The binder covered a surface of the Mut7-C RNase domain-containing protein from Atribacterota that comprised a hydrophobic helical patch, an exposed strand edge, and a neighbouring cluster of arginine and aromatic side chains. The starting design, a 64-residue minibinder, met this surface with a short strand and two helices.

Target sequence: MRFLADCMLGKLTRWLRILGYDVAYFRNMEDRKLLAIARLEGRILLTKDKALAASGRESAYYVKANSLPEQLLELKQAFGLSFSLPPRCPFCNETLEEISPEEARKNLPLFVALSFTTFRRCPSCQRTFWPGTHWQRIHRLCQEFLGESPSSIQEDFNSG

Starting binder sequence: QYFMASKNDEPLRRAANAMFEALLEAVGDDERKRARVIEFMNELYEEALGPLMERELEEAERRQ

This is the structural model for those sequences.
């Protein structure tokens, strides 16, 4: 499932990319061009503009929710999204590569490299990414109490 | 939430490493205290890094 988001949905774009979804984003583009690109590339246009969503028919979706956590839940239900995908770069929209802790620590403080085992890098912008201490804690609680995948707990966690 | 090394965070990274080394020296070989220093440094670094990341994301979005 591939998306295109309008300028009002920048934060949603970042989070969908981190959750592994291909989301194109254009801040200053005409509605007609947004919809044309969505159709040409087989993307669903996500928008807060009811009229644009209506004119797009099956190629557009009106996002009703106003808060990010509710928007993510809305999209999960509407499109059956999986939240277990490999993350994409929120800047470049490219799938992040796994890299070794040894490679990662070249750009990180030692205490980060000692604390995490999973590091990733964007092949386009070369930024290094790692999960925060808050994410690691949620994952552990999920394993200890519920036996659930981190995807379920992640939805409750994303209010930041 | 995922965190990233910023292209512009080298001064922050160096300062954080220096602080980390000083704190480890102060607590010595006590493994419990050393683990708490590591946890504290990560939490502090994430607090400082968050605004830098947000600013970089906003700048990137303005160009799209």
């Amino acid at each position: 499932m591939r998306f295109l988001a309008d300028c009002m949905l920048g934060k949603l774009t970042r989070w969908l990319r981190i959750l592994g979804y291909d989301v194109a984003y254009f801040r200053n583009m005409e509605d007609r061009k947004l919809l044309a690109i969505a159709r040409l590339e087989g993307r669903i246009l996500l928008t807060k503009d009811k009229a644009l969503a209506a004119s797009g028919r099956e190629s557009a979706y009106y996002v009703k929710a106003n808060s990010l956590p509710e928007q993510l839940l809305e999209l999960k239900q509407a499109f059956g999204l999986s939240f277990s995908l490999p993350p994409r770069c929120p800047f470049c929209n490219e799938t992040l590569e796994e890299i070794s802790p040894e490679e990662a620590r070249k750009n990180l403080p030692l205490f980060v490299a000692l604390s995490f085992t999973t590091f990733r890098r964007c092949p386009s912008c070369q930024r290094t990414f790692w999960p925060g201490t808050h994410w690691q804690r949620i994952h552990r609680l999920c394993q200890e109490f519920l036996g659930e995948s981190p995807s379920s707990i992640q939805e409750d966690f994303n209010s930041g | 939430q995922y965190f990233m090394a910023s292209k512009n965070d080298e001064p922050l990274r160096r300062a954080a490493n220096a602080m980390f080394e000083a704190l480890l020296e102060a607590v010595g070989d006590d493994e419990r205290k050393r683990a708490r220093v590591i946890e504290f440094m990560n939490e502090l670094y994430e607090e400082a890094l968050g605004p830098l990341m947000e600013r970089e994301l906003e700048e990137a979005e303005r160009r799209q």

All structures and outcomes below were predicted computationally, and none was tested by experiment. Each mutant was made from, and compared with, the best design at that point, termed the incumbent.

## Mutant 1: Gln1Glu

Computationally, the binder carrying Gln1Glu bound comparably to the starting design, which remained the incumbent. The N-terminal residue lost its backbone hydrogen bond to target Gly132, while backbone pairing with target Trp130 passed from binder Phe3 to Met4, suggesting an adaptable strand.

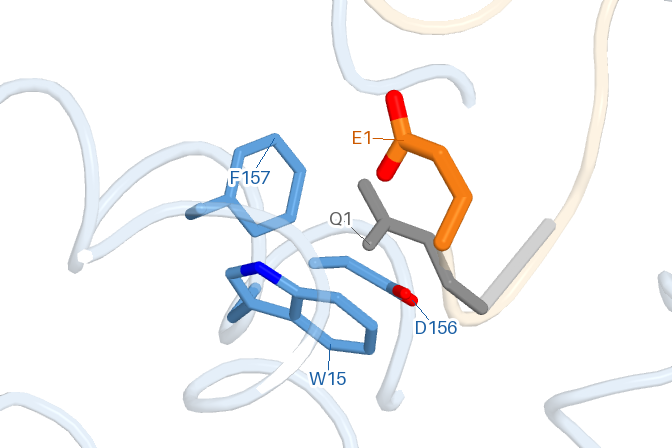
Gln1Glu with target Trp15, Asp156 and Phe157; close-ups show the old side chain in gray, the new in orange and target residues in blue. The close-ups each come from a single predicted structure, whose polar contacts are dashed; the description keeps to bonds found in a majority of the models.

## Mutant 2: Ile38Trp

In silico, Ile38Trp lowered affinity and was not kept. This second-helix isoleucine had only grazed target Phe111, Leu114 and Ser115, whereas tryptophan packed against all three. The binder's N-terminal contacts also shifted, but the cause of the loss was unclear.

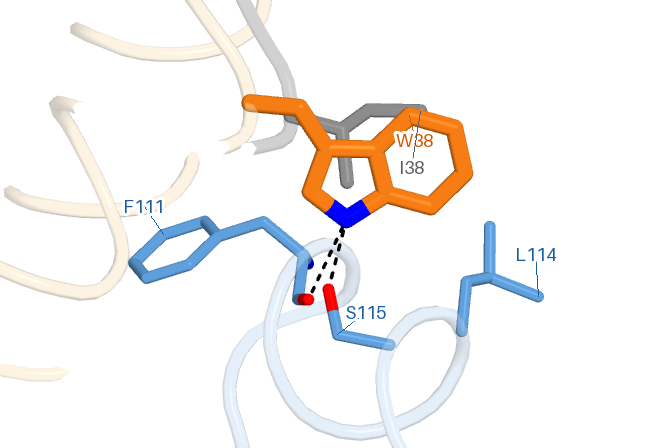
Ile38Trp with target Phe111, Leu114 and Ser115.

## Mutant 3: Met41Phe/Glu54Gln

Introduced into the incumbent, Met41Phe/Glu54Gln produced a predicted loss in binding and was discarded. In the second helix, phenylalanine preserved methionine's contact with target Phe111, but neutral glutamine gave up the salt bridge to target Arg14, a plausible cause.

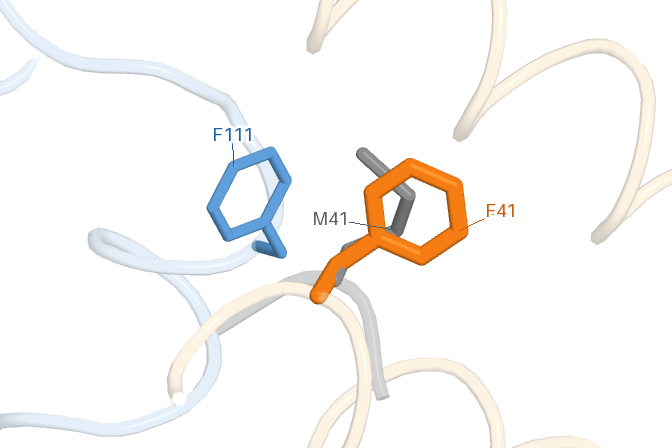
Met41Phe with target Phe111.

## Mutant 4: Tyr2Asn

Of the incumbent and the Tyr2Asn mutant, neither was predicted to bind better, so the incumbent stayed. Tyrosine in the N-terminal loop had rested on target Phe129, Trp130 and Pro131. Asparagine instead contacted target Ile138 and formed a backbone hydrogen bond with target Gly132, apparently an even exchange.

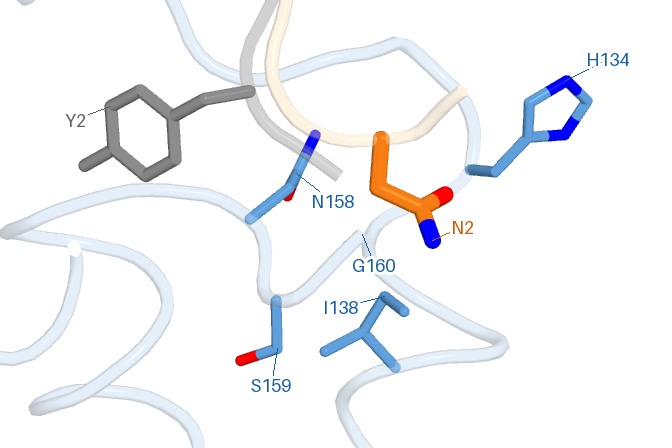
Tyr2Asn, with the old binder superposed on the new pose, near target His134, Ile138 and Asn158 to Gly160.

## Mutant 5: Glu46Gln/Leu49Glu

Glu46Gln/Leu49Glu was expected to render the binder far less potent at binding and was dropped. In the second helix, Gln46 stayed against target Gly132 and Thr133 but lost a hydrogen bond to the latter's backbone. Glu49 abandoned leucine's packing against target Trp130, whose ring probably suited a nonpolar partner. The two effects were not separated.

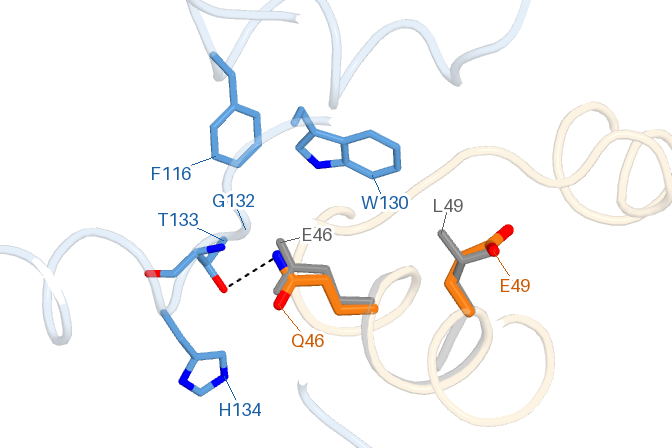
Glu46Gln/Leu49Glu with target Trp130, Gly132 and Thr133.

## Mutant 6: Arg13Trp

By computation, the Arg13Trp mutant bound about as well as the incumbent and was not adopted. This first-helix position still lay against target Asn107, Leu108 and Pro109. Tryptophan added a hydrogen bond to the target Leu108 backbone, while the binder's N-terminal contacts rearranged.

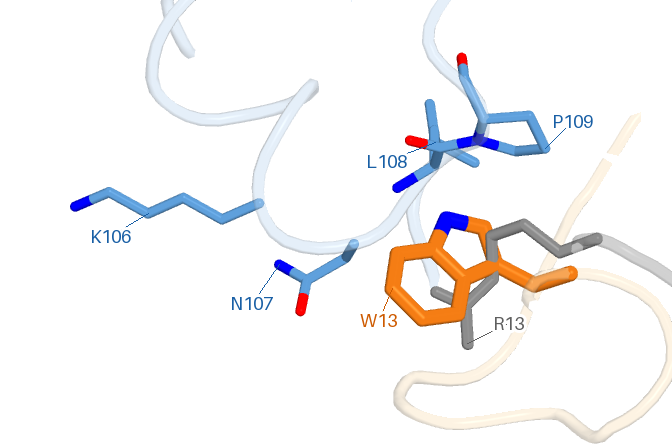
Arg13Trp with target Lys106 to Pro109.

## Mutant 7: Glu61Gln/Gln64Ile

In silico, Glu61Gln/Gln64Ile left affinity essentially unaltered and was not kept. Late in the second helix, Gln61 replaced the salt bridge to target Arg14 with hydrogen bonds to that residue and the target Gly10 backbone. The binder's terminal Ile64 contacted target Phe26 instead of Tyr25 and Phe91.

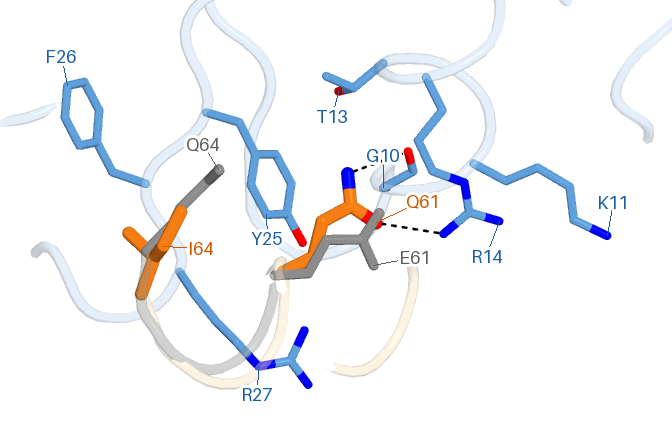
Glu61Gln/Gln64Ile with target Gly10, Arg14, Tyr25 and Phe26.

## Mutant 8: Glu61Lys

Placed in the incumbent, Glu61Lys caused a computed loss in binding and was rejected. The salt bridge to target Arg14 and packing against target Tyr25 both disappeared. A positive charge was probably ill suited to this arginine-rich patch.

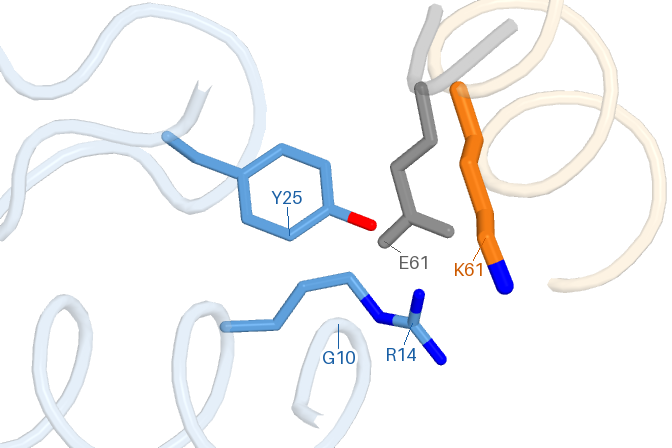
Glu61Lys with target Gly10, Arg14 and Tyr25.

## Mutant 9: Glu54Val

Between the incumbent and the Glu54Val mutant, the better predicted binder remained the incumbent. Valine lost the salt bridge to target Arg14 and found no stable contact, implying that the charge pair contributed.

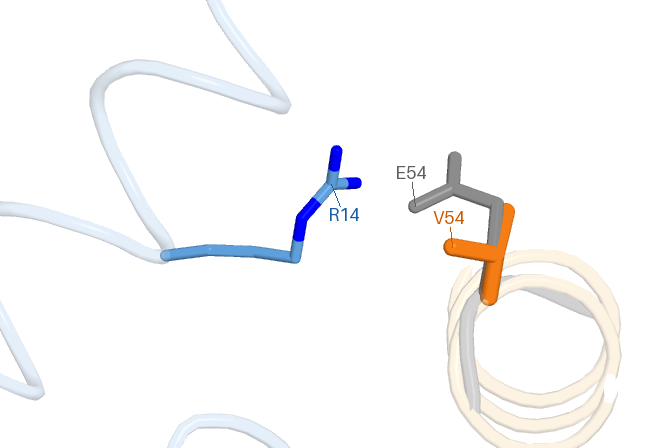
Glu54Val with target Arg14.

## Mutant 10: Glu56Ser

Glu56Ser was predicted to leave the binder about equally potent and was not retained. This second-helix position kept its contact with target Phe91 but lost a salt bridge to target Arg127, which thus appeared dispensable.

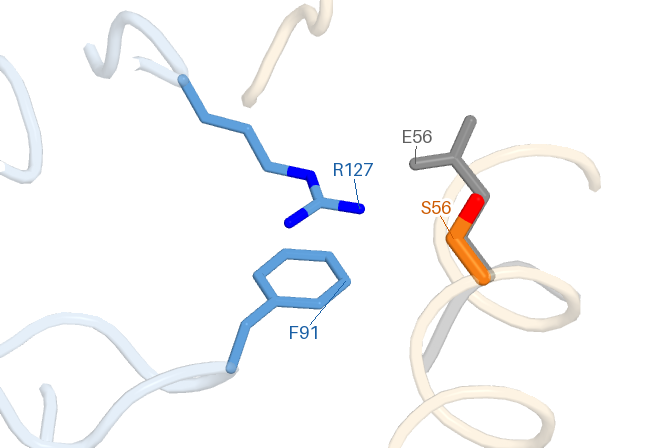
Glu56Ser with target Phe91 and Arg127.

## Mutant 11: Phe20Leu/Glu46Leu

Computationally, the binder carrying Phe20Leu/Glu46Leu bound far less favorably and was discarded. In the first helix, the smaller Leu20 still reached target Leu110 and Phe111, but not Leu114. Binder Leu46 met target Trp130 and forfeited both hydrogen bonds to target Thr133. Either change could have been responsible.

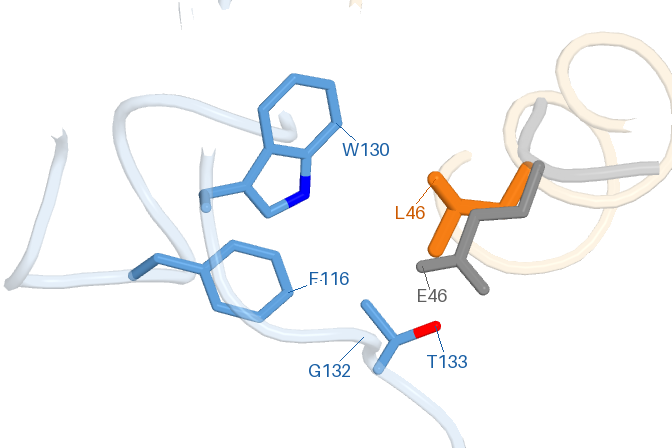
Glu46Leu with target Phe116, Trp130, Gly132 and Thr133.

## Mutant 12: Leu57Met

In silico, Leu57Met reduced affinity and was not kept. Both side chains packed from the second helix against target Arg14, Pro90 and Phe91, so the contacts did not explain the difference.

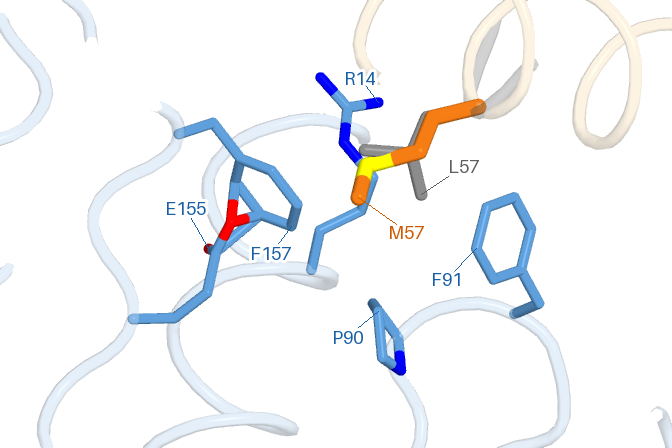
Leu57Met with target Arg14, Pro90 and Phe91.

## Mutant 13: Glu56Tyr/Gln64Asn

Introduced into the incumbent, Glu56Tyr/Gln64Asn produced a large predicted loss in binding and was rejected. Binder Glu56 had engaged target Phe91 and Arg127, and binder Gln64 had met target Tyr25 and the Phe91 backbone. The mutant could not be placed reliably on the target, leaving its contacts unknown.

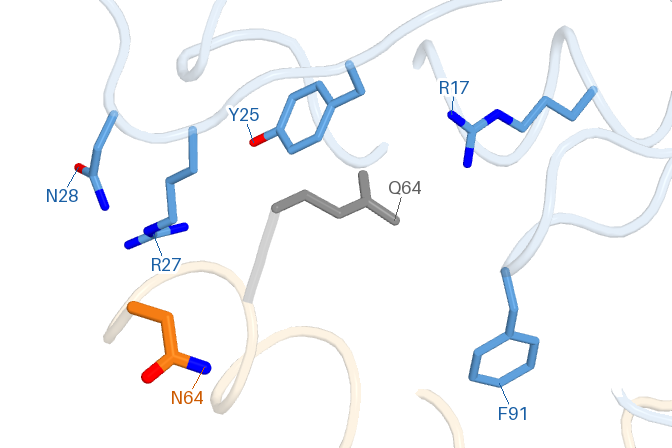
Gln64Asn, superposed on the earlier design's pose, with target Arg17, Tyr25, Arg27 and Phe91.

## Mutant 14: Glu61Tyr

Of the incumbent and the Glu61Tyr mutant, the better predicted binder was the mutant, which became the new incumbent. Tyrosine gave up the salt bridge to target Arg14 but packed against target Gly10, Thr13, Arg14 and Tyr25, and hydrogen-bonded to target Arg17 and the Pro90 backbone. A broad ring with a polar tip apparently served better than a charge.

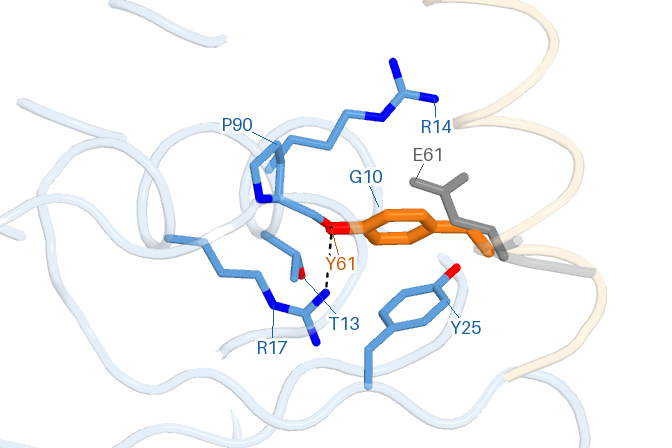
Glu61Tyr with target Gly10, Thr13, Arg14, Arg17, Tyr25 and Pro90.

## Mutant 15: Leu57Phe/Glu58Tyr

Leu57Phe/Glu58Tyr was expected to make the binder less potent than the new incumbent and was dropped. Phenylalanine retained leucine's contacts with target Arg14, Pro90 and Phe91. The adjacent glutamate had merely brushed target Arg14, and tyrosine made no lasting contact. Neither observation clearly explained the loss.

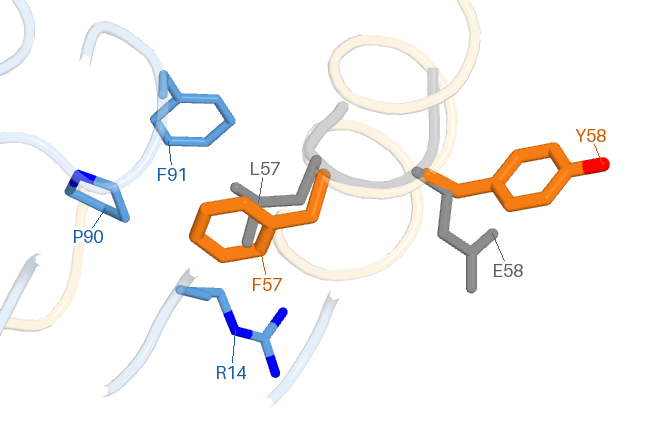
Leu57Phe/Glu58Tyr with target Arg14, Pro90 and Phe91.

## Mutant 16: Leu49Met/Glu54Trp

As modelled, the binder carrying Leu49Met/Glu54Trp bound much more weakly and was discarded. Methionine lost leucine's contact with target Trp130, and tryptophan exchanged the salt bridge to target Arg14 for contact with the target's terminal Gly160. Both losses may have contributed.

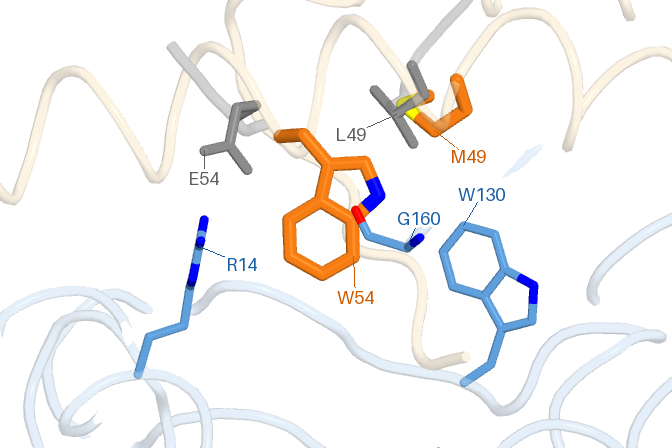
Leu49Met/Glu54Trp with target Arg14, Trp130 and Gly160.

## Mutant 17: Asn17Asp/Leu57Tyr

In silico, Asn17Asp/Leu57Tyr raised affinity, and both mutations joined Glu61Tyr in the incumbent. In the first helix, aspartate kept the packing against target Pro109 and the hydrogen bond to the target Leu110 backbone, adding a salt bridge to target Arg105. Tyrosine, like leucine, contacted target Arg14, Pro90 and Phe91. The new charge pair was a plausible contributor, but neither mutation was tested alone.

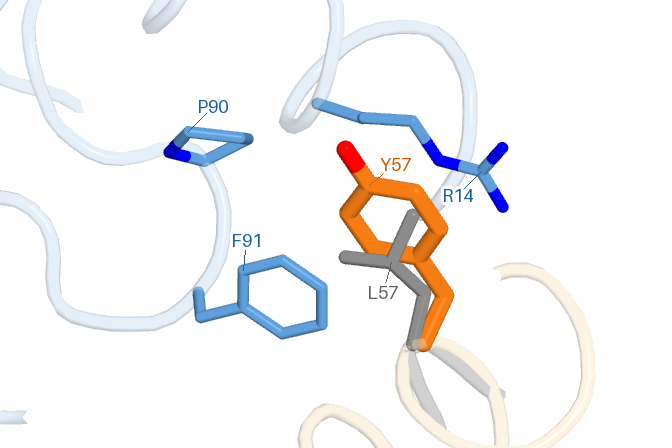
Leu57Tyr with target Arg14, Pro90 and Phe91.

## Mutant 18: Tyr2Leu/Glu56Tyr

Added to the incumbent, Tyr2Leu/Glu56Tyr caused a large computed loss in binding and was rejected. Binder position 2 moved from target Gly132, His134 and Ile138 to target Ile18, Phe129 and Trp130, while binder Phe3 left target Ile18, Pro87 and Pro90. Binder Tyr56 still touched target Phe91 but lacked the salt bridge to target Arg127. Since serine had been tolerated there, tyrosine's bulk or the strand shift seemed likelier causes than the missing charge.

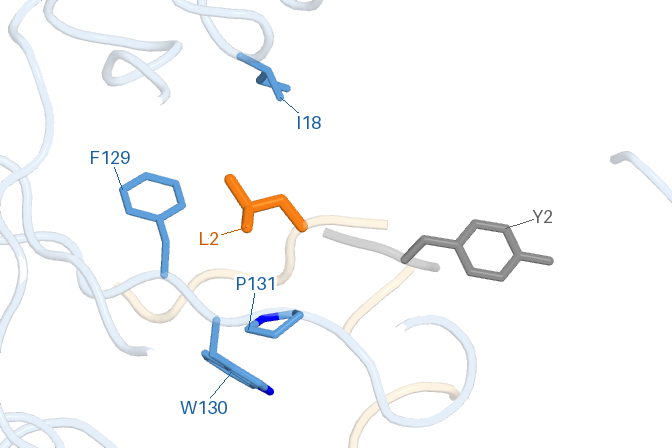
Tyr2Leu, with the old binder superposed on the new pose, near target Ile18, Phe129, Trp130 and Pro131.

## Mutant 19: Tyr61Ser

Between the incumbent and the Tyr61Ser mutant, the incumbent was by far the better predicted binder and was retained. Serine lost tyrosine's packing and hydrogen bonds, only skimming target Tyr25 and Arg27. A hydroxyl without the ring's reach was apparently insufficient.

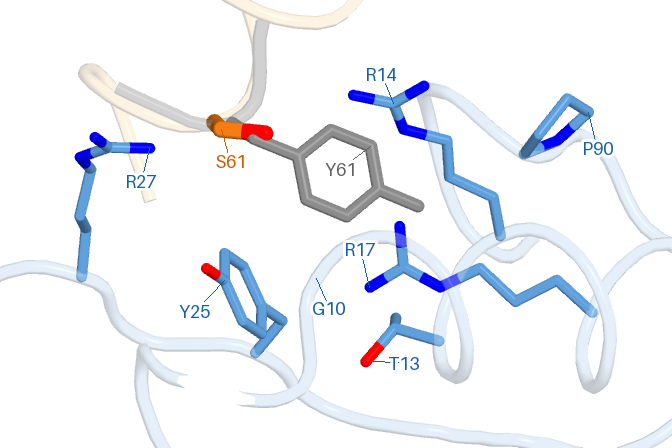
Tyr61Ser with target Arg14, Arg17, Tyr25, Arg27 and Pro90.

## Final design and target preferences

The best design carried Asn17Asp/Leu57Tyr/Glu61Tyr. It was predicted to bind far better than the starting design, with a confidently modelled interface.

Final binder sequence: QYFMASKNDEPLRRAADAMFEALLEAVGDDERKRARVIEFMNELYEEALGPLMEREYEEAYRRQ

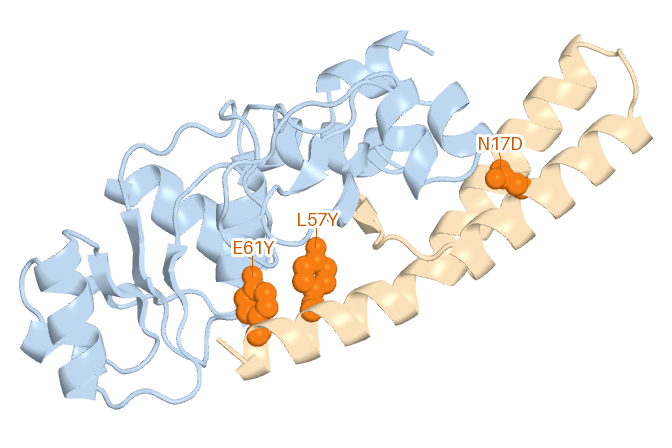
The final complex, with the target in pale blue, the binder in pale orange and mutated side chains as orange spheres.

The predictions most clearly favored tyrosine at binder position 61, packing and hydrogen-bonding around target Arg14, Arg17 and Tyr25, and glutamate at binder position 54, paired with target Arg14. They also favored binder Asp17, facing target Arg105, in combination with binder Tyr57 over target Pro90 and Phe91.

On the evidence of double mutants only, they favored keeping the binder's aromatic Phe20 on the hydrophobic patch around target Phe111, its aliphatic Leu49 against target Trp130, and its Glu46 hydrogen-bonded to target Thr133. Binder Asn42, Tyr45 and the strand also contacted the target but were never varied. Binder positions 1, 2, 13 and 56 each tolerated a substitution without predicted benefit.

The predictions disfavored lysine or serine at binder position 61, removal of the acid at 54, tryptophan at 38, methionine at 57, and both combinations containing tyrosine at 56.